Side-chain swaps in a minibinder against a bacterial Pleckstrin homology domain

The target comes from a Pleckstrin homology domain-containing protein of Streptosporangiaceae bacteria, and the binder is an 88-residue miniprotein. Every structure and outcome here is a computed prediction, plausible but untested by experiment.

Target sequence: MFQVEIRDGMLVLRHEPWTRLLVGRARTSVPLAAIREVRLVPAPLAEARGLRRGLVVSGFLKVGVWTGLDGVKRLICARRAPGVRIILHRRITGIDELVLSVGDAERLRARIAGVSA

Starting design: GKEELKAILKKFVASKGMTYEGDHLYFTVIVPDEEDEEDEDATKEVEVFIGSAKDKNGKTRAFMVPENKVYNFNEADSKDMVKALKED

The starting binder lays its first strand along the target, with F27, V29, I30, V31 and P32 spanning target L21, L22, G24 and R53 to L55. Binder V46 and P66 also meet target L21, while binder M64, Y71 and F73 gather around target W18. The binder's second helix rests against target V57 and F60, and its D77 forms a salt bridge with target R79. Each mutant is made from the working design, the best one so far.

Binder M81, in the second helix, rests against target F60. How would M to F at position 81 change engagement with the target?

Result: It weakens predicted engagement, and M81 stays. The mutant has no reliable pose, so contacts cannot explain the loss. A rigid ring may fit poorly where flexible methionine can adapt.

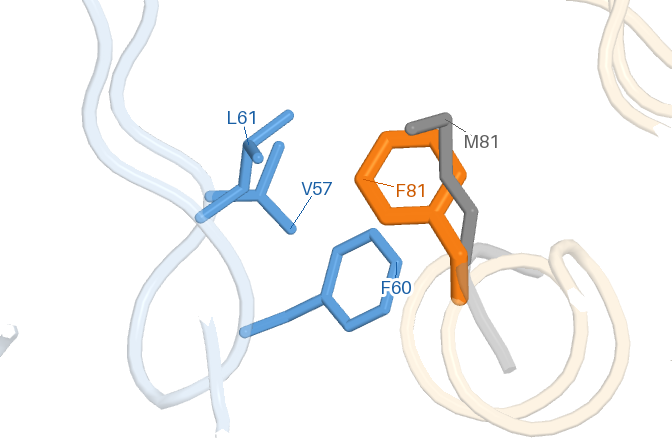
M to F at position 81, overlaid on the earlier pose, with the old side chain gray, the new one orange and target V57, F60 and L61 blue. In every panel, a dashed line is a polar contact in that particular model; a bond that most other predictions lack is treated as absent in the text.

Binder F73 sits in a loop against target W18. Would F to M at position 73 be a step backward?

Result: No, it is predicted to be a large step forward, and M73 joins the working design. It still touches target W18, but the pose shifts. Binder D77 trades its salt bridge for hydrogen bonds to target W18 and the backbone of target M1, while binder V46 and D80 leave target L21 and F60, respectively. The more pliable side chain probably lets the binder settle better around the tryptophan.

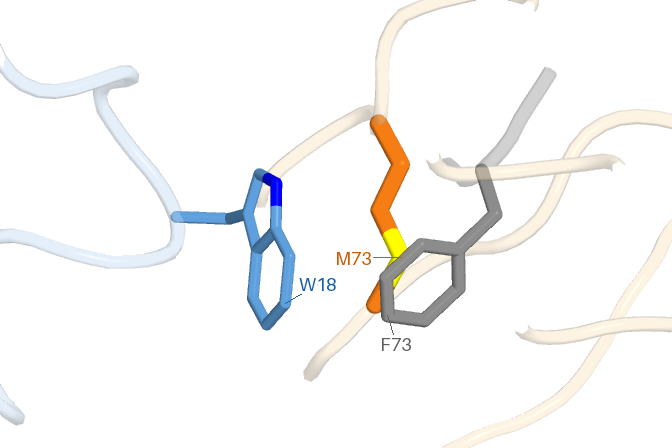
F to M at position 73, beside target W18.

Binder I30 lies against target R53 and shares a backbone hydrogen bond with target G54, while K83 in the second helix grazes target F60. Does the mutant with I to E at position 30 and K to L at position 83 hold on more tightly?

Result: Seemingly not; its predicted grip loosens greatly, and neither swap is kept. No dependable pose emerges. Losing nonpolar contact at position 30 could matter, but the two effects cannot be separated.

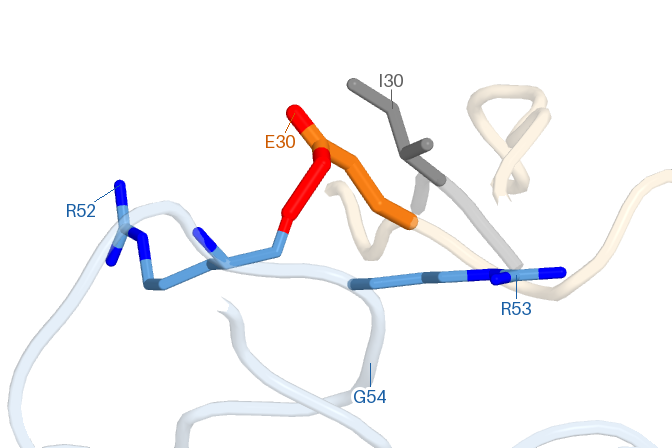
I to E at position 30, with target R52, R53 and G54.

Binder D77 touches target M1 and W18 and hydrogen bonds to both. Is D to F at position 77 an improvement or a regression in binding?

Result: A predicted regression, so D77 stays. The ring meets target W18 and F60, binder P32 reaches target V23 and V65, and binder V46 regains target L21, although binder E87 leaves target F60. The added nonpolar contact apparently cannot replace the aspartate's hydrogen bonds.

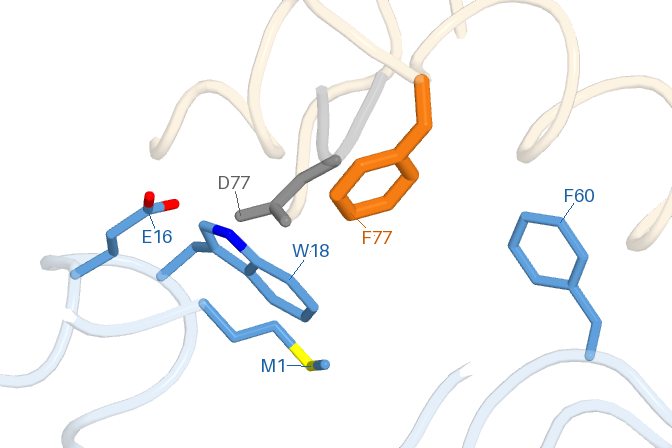
D to F at position 77, with target M1, E16, W18 and F60.

In the first strand, binder I30 leans on target R53 and bonds to the backbone of target G54. Would you expect I to P at position 30 to help the binder engage?

Result: No, modelled engagement seems unaffected, and I30 stays. Proline has no backbone NH to donate, yet it keeps contact with target R53 and accepts a hydrogen bond from it through the backbone. New contacts with target L21 and L22 may offset those lost at target G54 and L55.

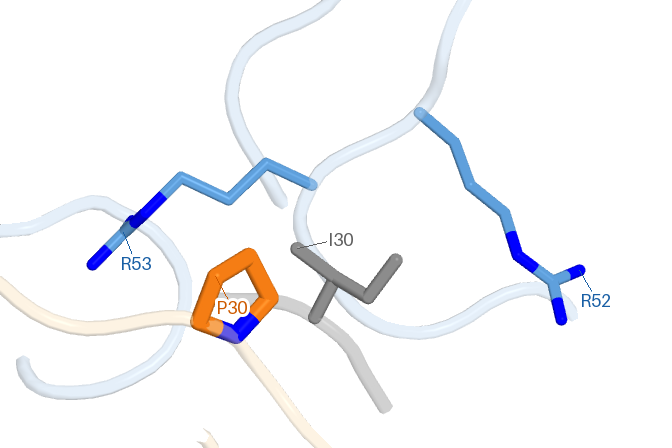
I to P at position 30, with target R52 and R53.

Binder F27, also in the first strand, covers target L55. How would F to E at position 27 change engagement?

Result: It weakens computed engagement, and the swap is dropped. Glutamate only brushes target R52, L55 and V56, and binder I50 loses contact with target L55. A charged group is probably a poor neighbor for that leucine.

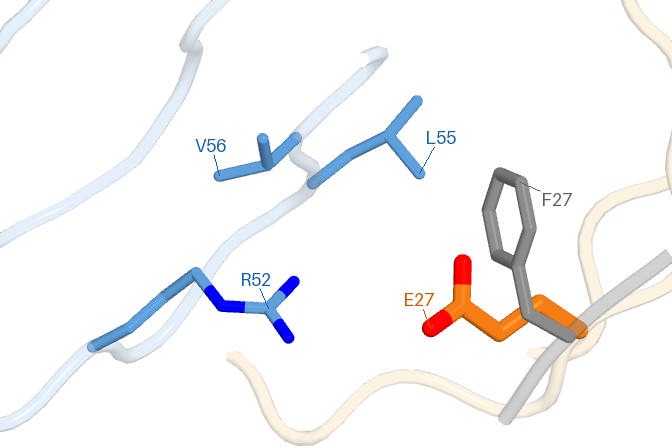
F to E at position 27, with target R52, L55 and V56.

Binder E87, near the end of the second helix, touches target F60. Would E to I at position 87 be a step backward?

Result: No, the prediction is more like standing still, so E87 remains. Isoleucine also touches target F60, and binder V46 regains target L21. Greater hydrophobicity alone seems to bring little here.

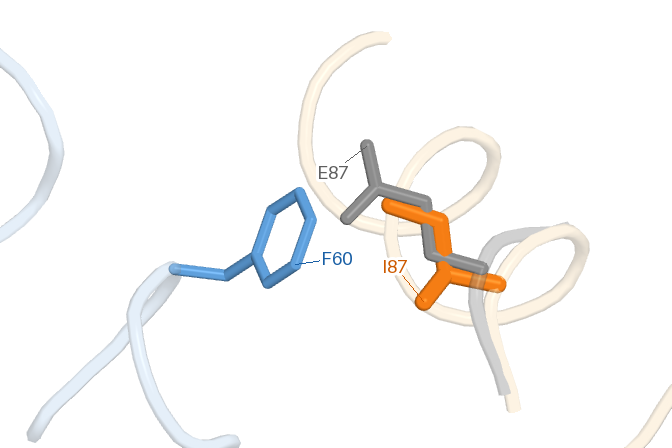
E to I at position 87, beside target F60.

In the working design, binder M81 now sits against target L61. Does the mutant with M to Y at position 81 hold on more tightly?

Result: Seemingly not; its modelled grip loosens sharply, and M81 stays. There is no trustworthy pose to inspect, but both aromatic swaps fare worse than methionine, suggesting that this spot has little room for a ring.

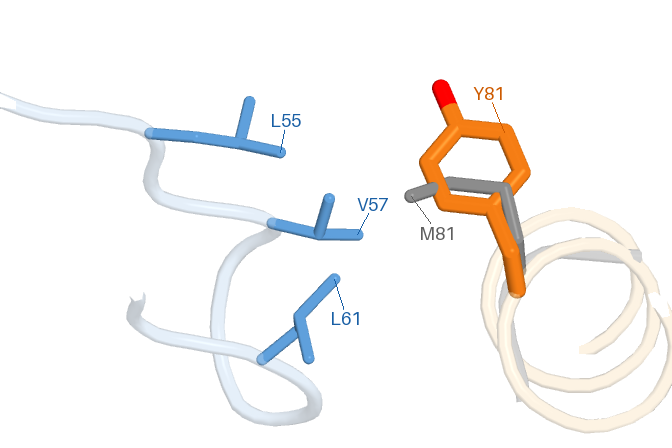
M to Y at position 81, with target L55, V57 and L61.

Binder F27 contacts target L55, while the terminal D88 has no lasting target contact. Is F to Q at position 27 with D to Q at position 88 an improvement or a regression?

Result: An improvement in predicted binding, and both swaps are carried forward. Q27 hydrogen bonds to the backbone of target V56, and Q88 skims target V57 and S58. Binder P32 gains target V23 and V65, and binder E34 bonds to the backbone of target R25. Unlike glutamate, glutamine can donate a side-chain hydrogen bond, which may suit position 27, though neither swap is tested alone.

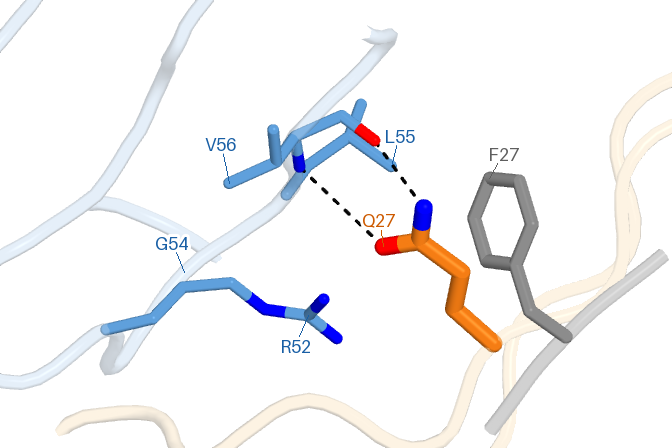
F to Q at position 27, with target R52, G54, L55 and V56.

Binder I30 now both touches target R53 and pairs with its backbone. Would you expect I to T at position 30 to help?

Result: No, it is predicted to hinder engagement severely, and I30 stays. Threonine still touches target R53 and pairs with the backbone of target G54, while binder K83 leaves target F60. These small changes hardly explain so large a loss. Since proline is tolerated in an earlier design, the arginine's carbon chain may prefer a nonpolar partner.

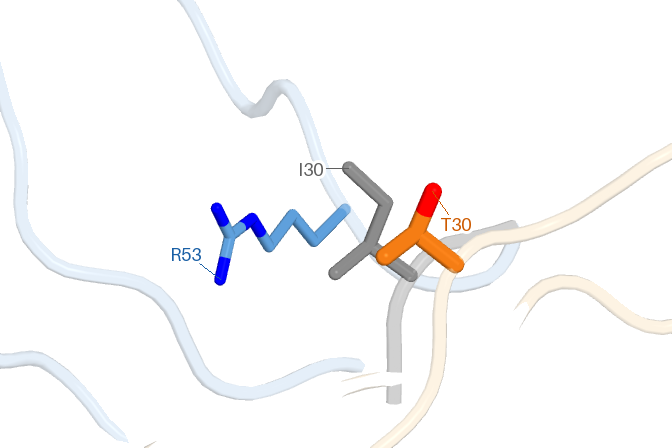
I to T at position 30, beside target R53.

In a binder loop, M73 touches target W18 and N74 hydrogen bonds to target E16. How would M to F at position 73 with N to D at position 74 change engagement?

Result: The pair weakens predicted engagement and is set aside. F73 still meets target W18, but D74 loses its hold on target E16, plausibly through charge repulsion. Binder D77 leaves target M1 and gives up its bond to target W18, returning to target R79. New contacts with target V57 and R52 do not compensate, and either swap could contribute.

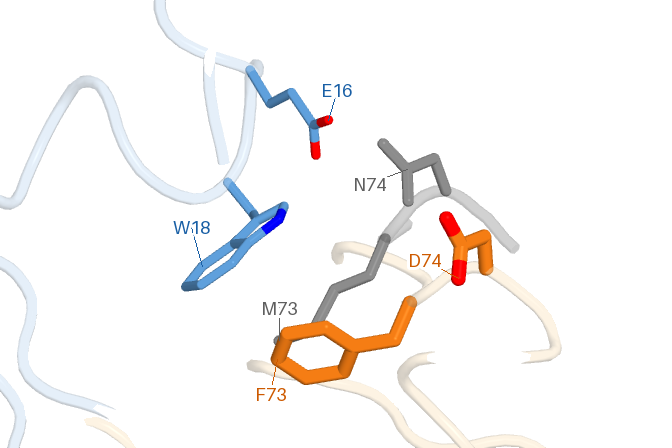
M to F at position 73 and N to D at position 74, with target E16 and W18.

Binder loop residue E34 touches target G24 and bonds to the backbone of target R25, while M64 in the third strand lies against target W18. Would E to R at position 34 with M to E at position 64 be a step backward?

Result: Yes, predicted binding worsens greatly, and both are dropped. The binder cannot be placed with confidence. Arginine near target R25 might be repelled, and glutamate against the tryptophan might be costly to bury, but the cause is unresolved.

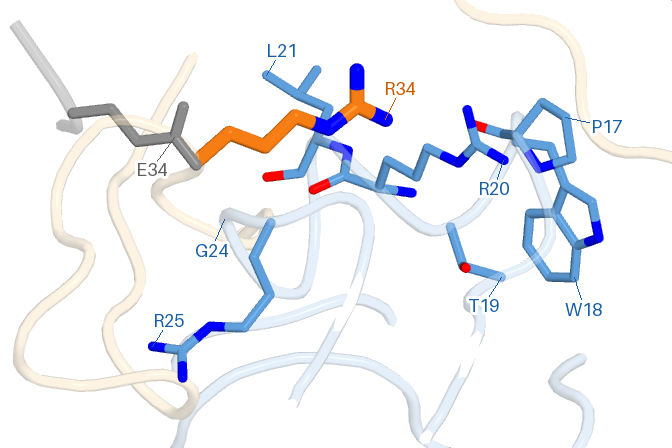
E to R at position 34, overlaid on the earlier pose, with target W18, R20, L21, G24 and R25 among the residues drawn.

Binder Q27 bonds to the backbone of target V56, and A84 in the second helix touches target F60. Does the mutant with Q to M at position 27 and A to Q at position 84 hold on more tightly?

Result: Seemingly not; its computed grip is far looser, and neither is kept. M27 loses the hydrogen bond and only grazes target L55, while Q84 keeps target F60 and bonds to target R80. Binder N74 and D77 lose their bonds to target E16 and M1, though D77 regains its salt bridge. The lost bonds may outweigh the gains, but neither swap can be singled out.

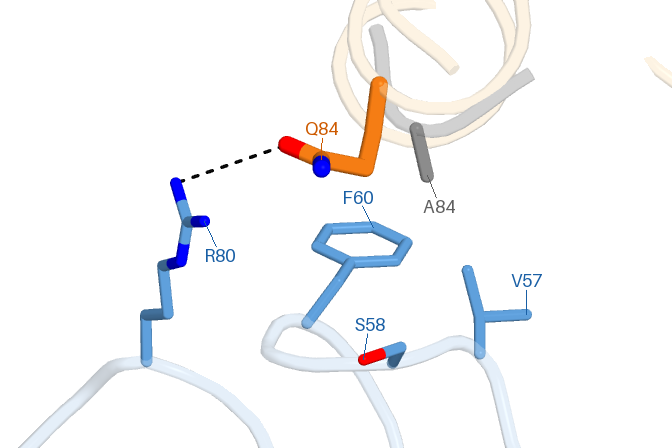
A to Q at position 84, with target V57, S58, F60 and R80.

Binder I30 pairs with target R53, and binder M73 rests on target W18. Is I to P at position 30 with M to F at position 73 an improvement or a regression?

Result: A large predicted regression with no reliable pose, so the working design stands. Earlier single swaps make F73 the likelier cause, although proline may be less well tolerated in this setting.

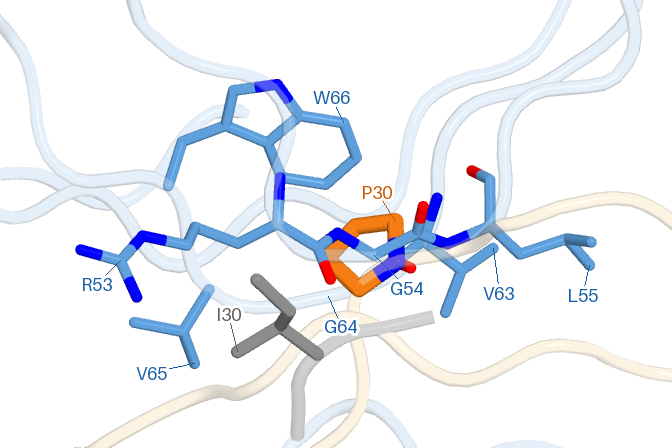
I to P at position 30, overlaid on the earlier pose, with target R53 to L55 and V63 to W66.

Binder E87 still lies against target F60. Would you expect E to L at position 87 to help?

Result: No, predicted engagement seems unaffected, and the swap is not kept. Leucine preserves the contact with target F60 and, like isoleucine, offers no evident advantage.

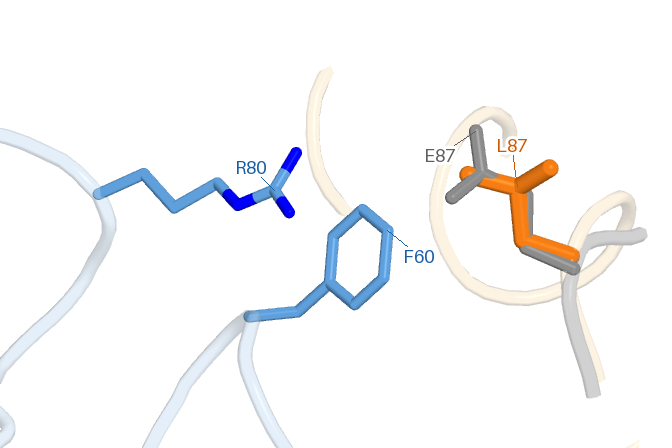
E to L at position 87, with target F60 and R80.

With binder E87 touching target F60 as before, how would E to A at position 87 change engagement?

Result: It strengthens predicted engagement, and A87 is kept. Alanine still meets target F60, while binder M81 gains target W18 and binder A84 gains target V57. Binder P32 leaves target V65, and binder K83 no longer sits near the like-charged target R80. Since larger nonpolar residues bring no gain, small size probably helps the helix settle.

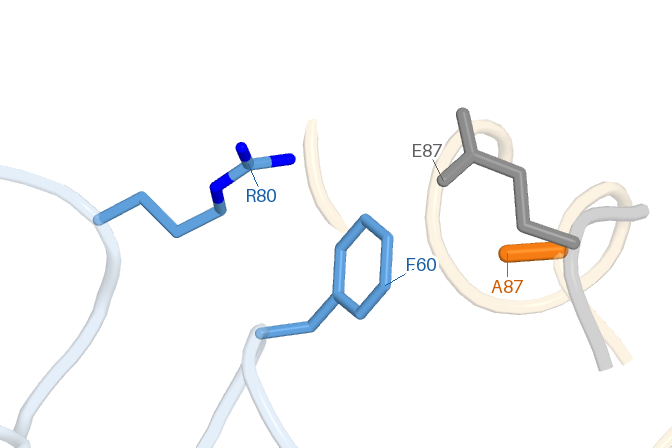
E to A at position 87, with target F60 and R80.

The best design overall carries F to Q at position 27, F to M at position 73, E to A at position 87 and D to Q at position 88. It is predicted to bind far better than the start, with a confidently modelled interface.

Final design: GKEELKAILKKFVASKGMTYEGDHLYQTVIVPDEEDEEDEDATKEVEVFIGSAKDKNGKTRAFMVPENKVYNMNEADSKDMVKALKAQ

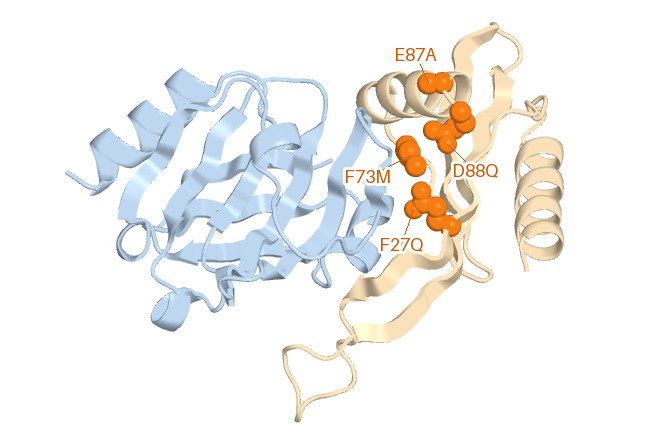
The final complex, with the target pale blue, the binder pale orange and side chains that differ from the start as orange spheres.

The predictions favor a binder that surrounds target W18 with M64, Y71, M73 and M81, with flexible methionine preferred to an aromatic ring at positions 73 and 81. Beside this cluster they favor polar partners: binder D77 for target M1 and W18, and probably neutral N74 for target E16. Along the binder's first strand, they favor a nonpolar residue at position 30 against target R53, and glutamine at position 27 reaching the backbone of target V56, though its gain appears only together with Q88. Facing target F60, small alanine does best at position 87.

The swaps to avoid, by these predictions, are aromatic rings at binder positions 73, 77 and 81, glutamate at 27 and threonine at 30. Glutamate at 30 or 64, arginine at 34, aspartate at 74, methionine at 27, leucine at 83 and glutamine at 84 are suspect too, but only on the evidence of paired swaps.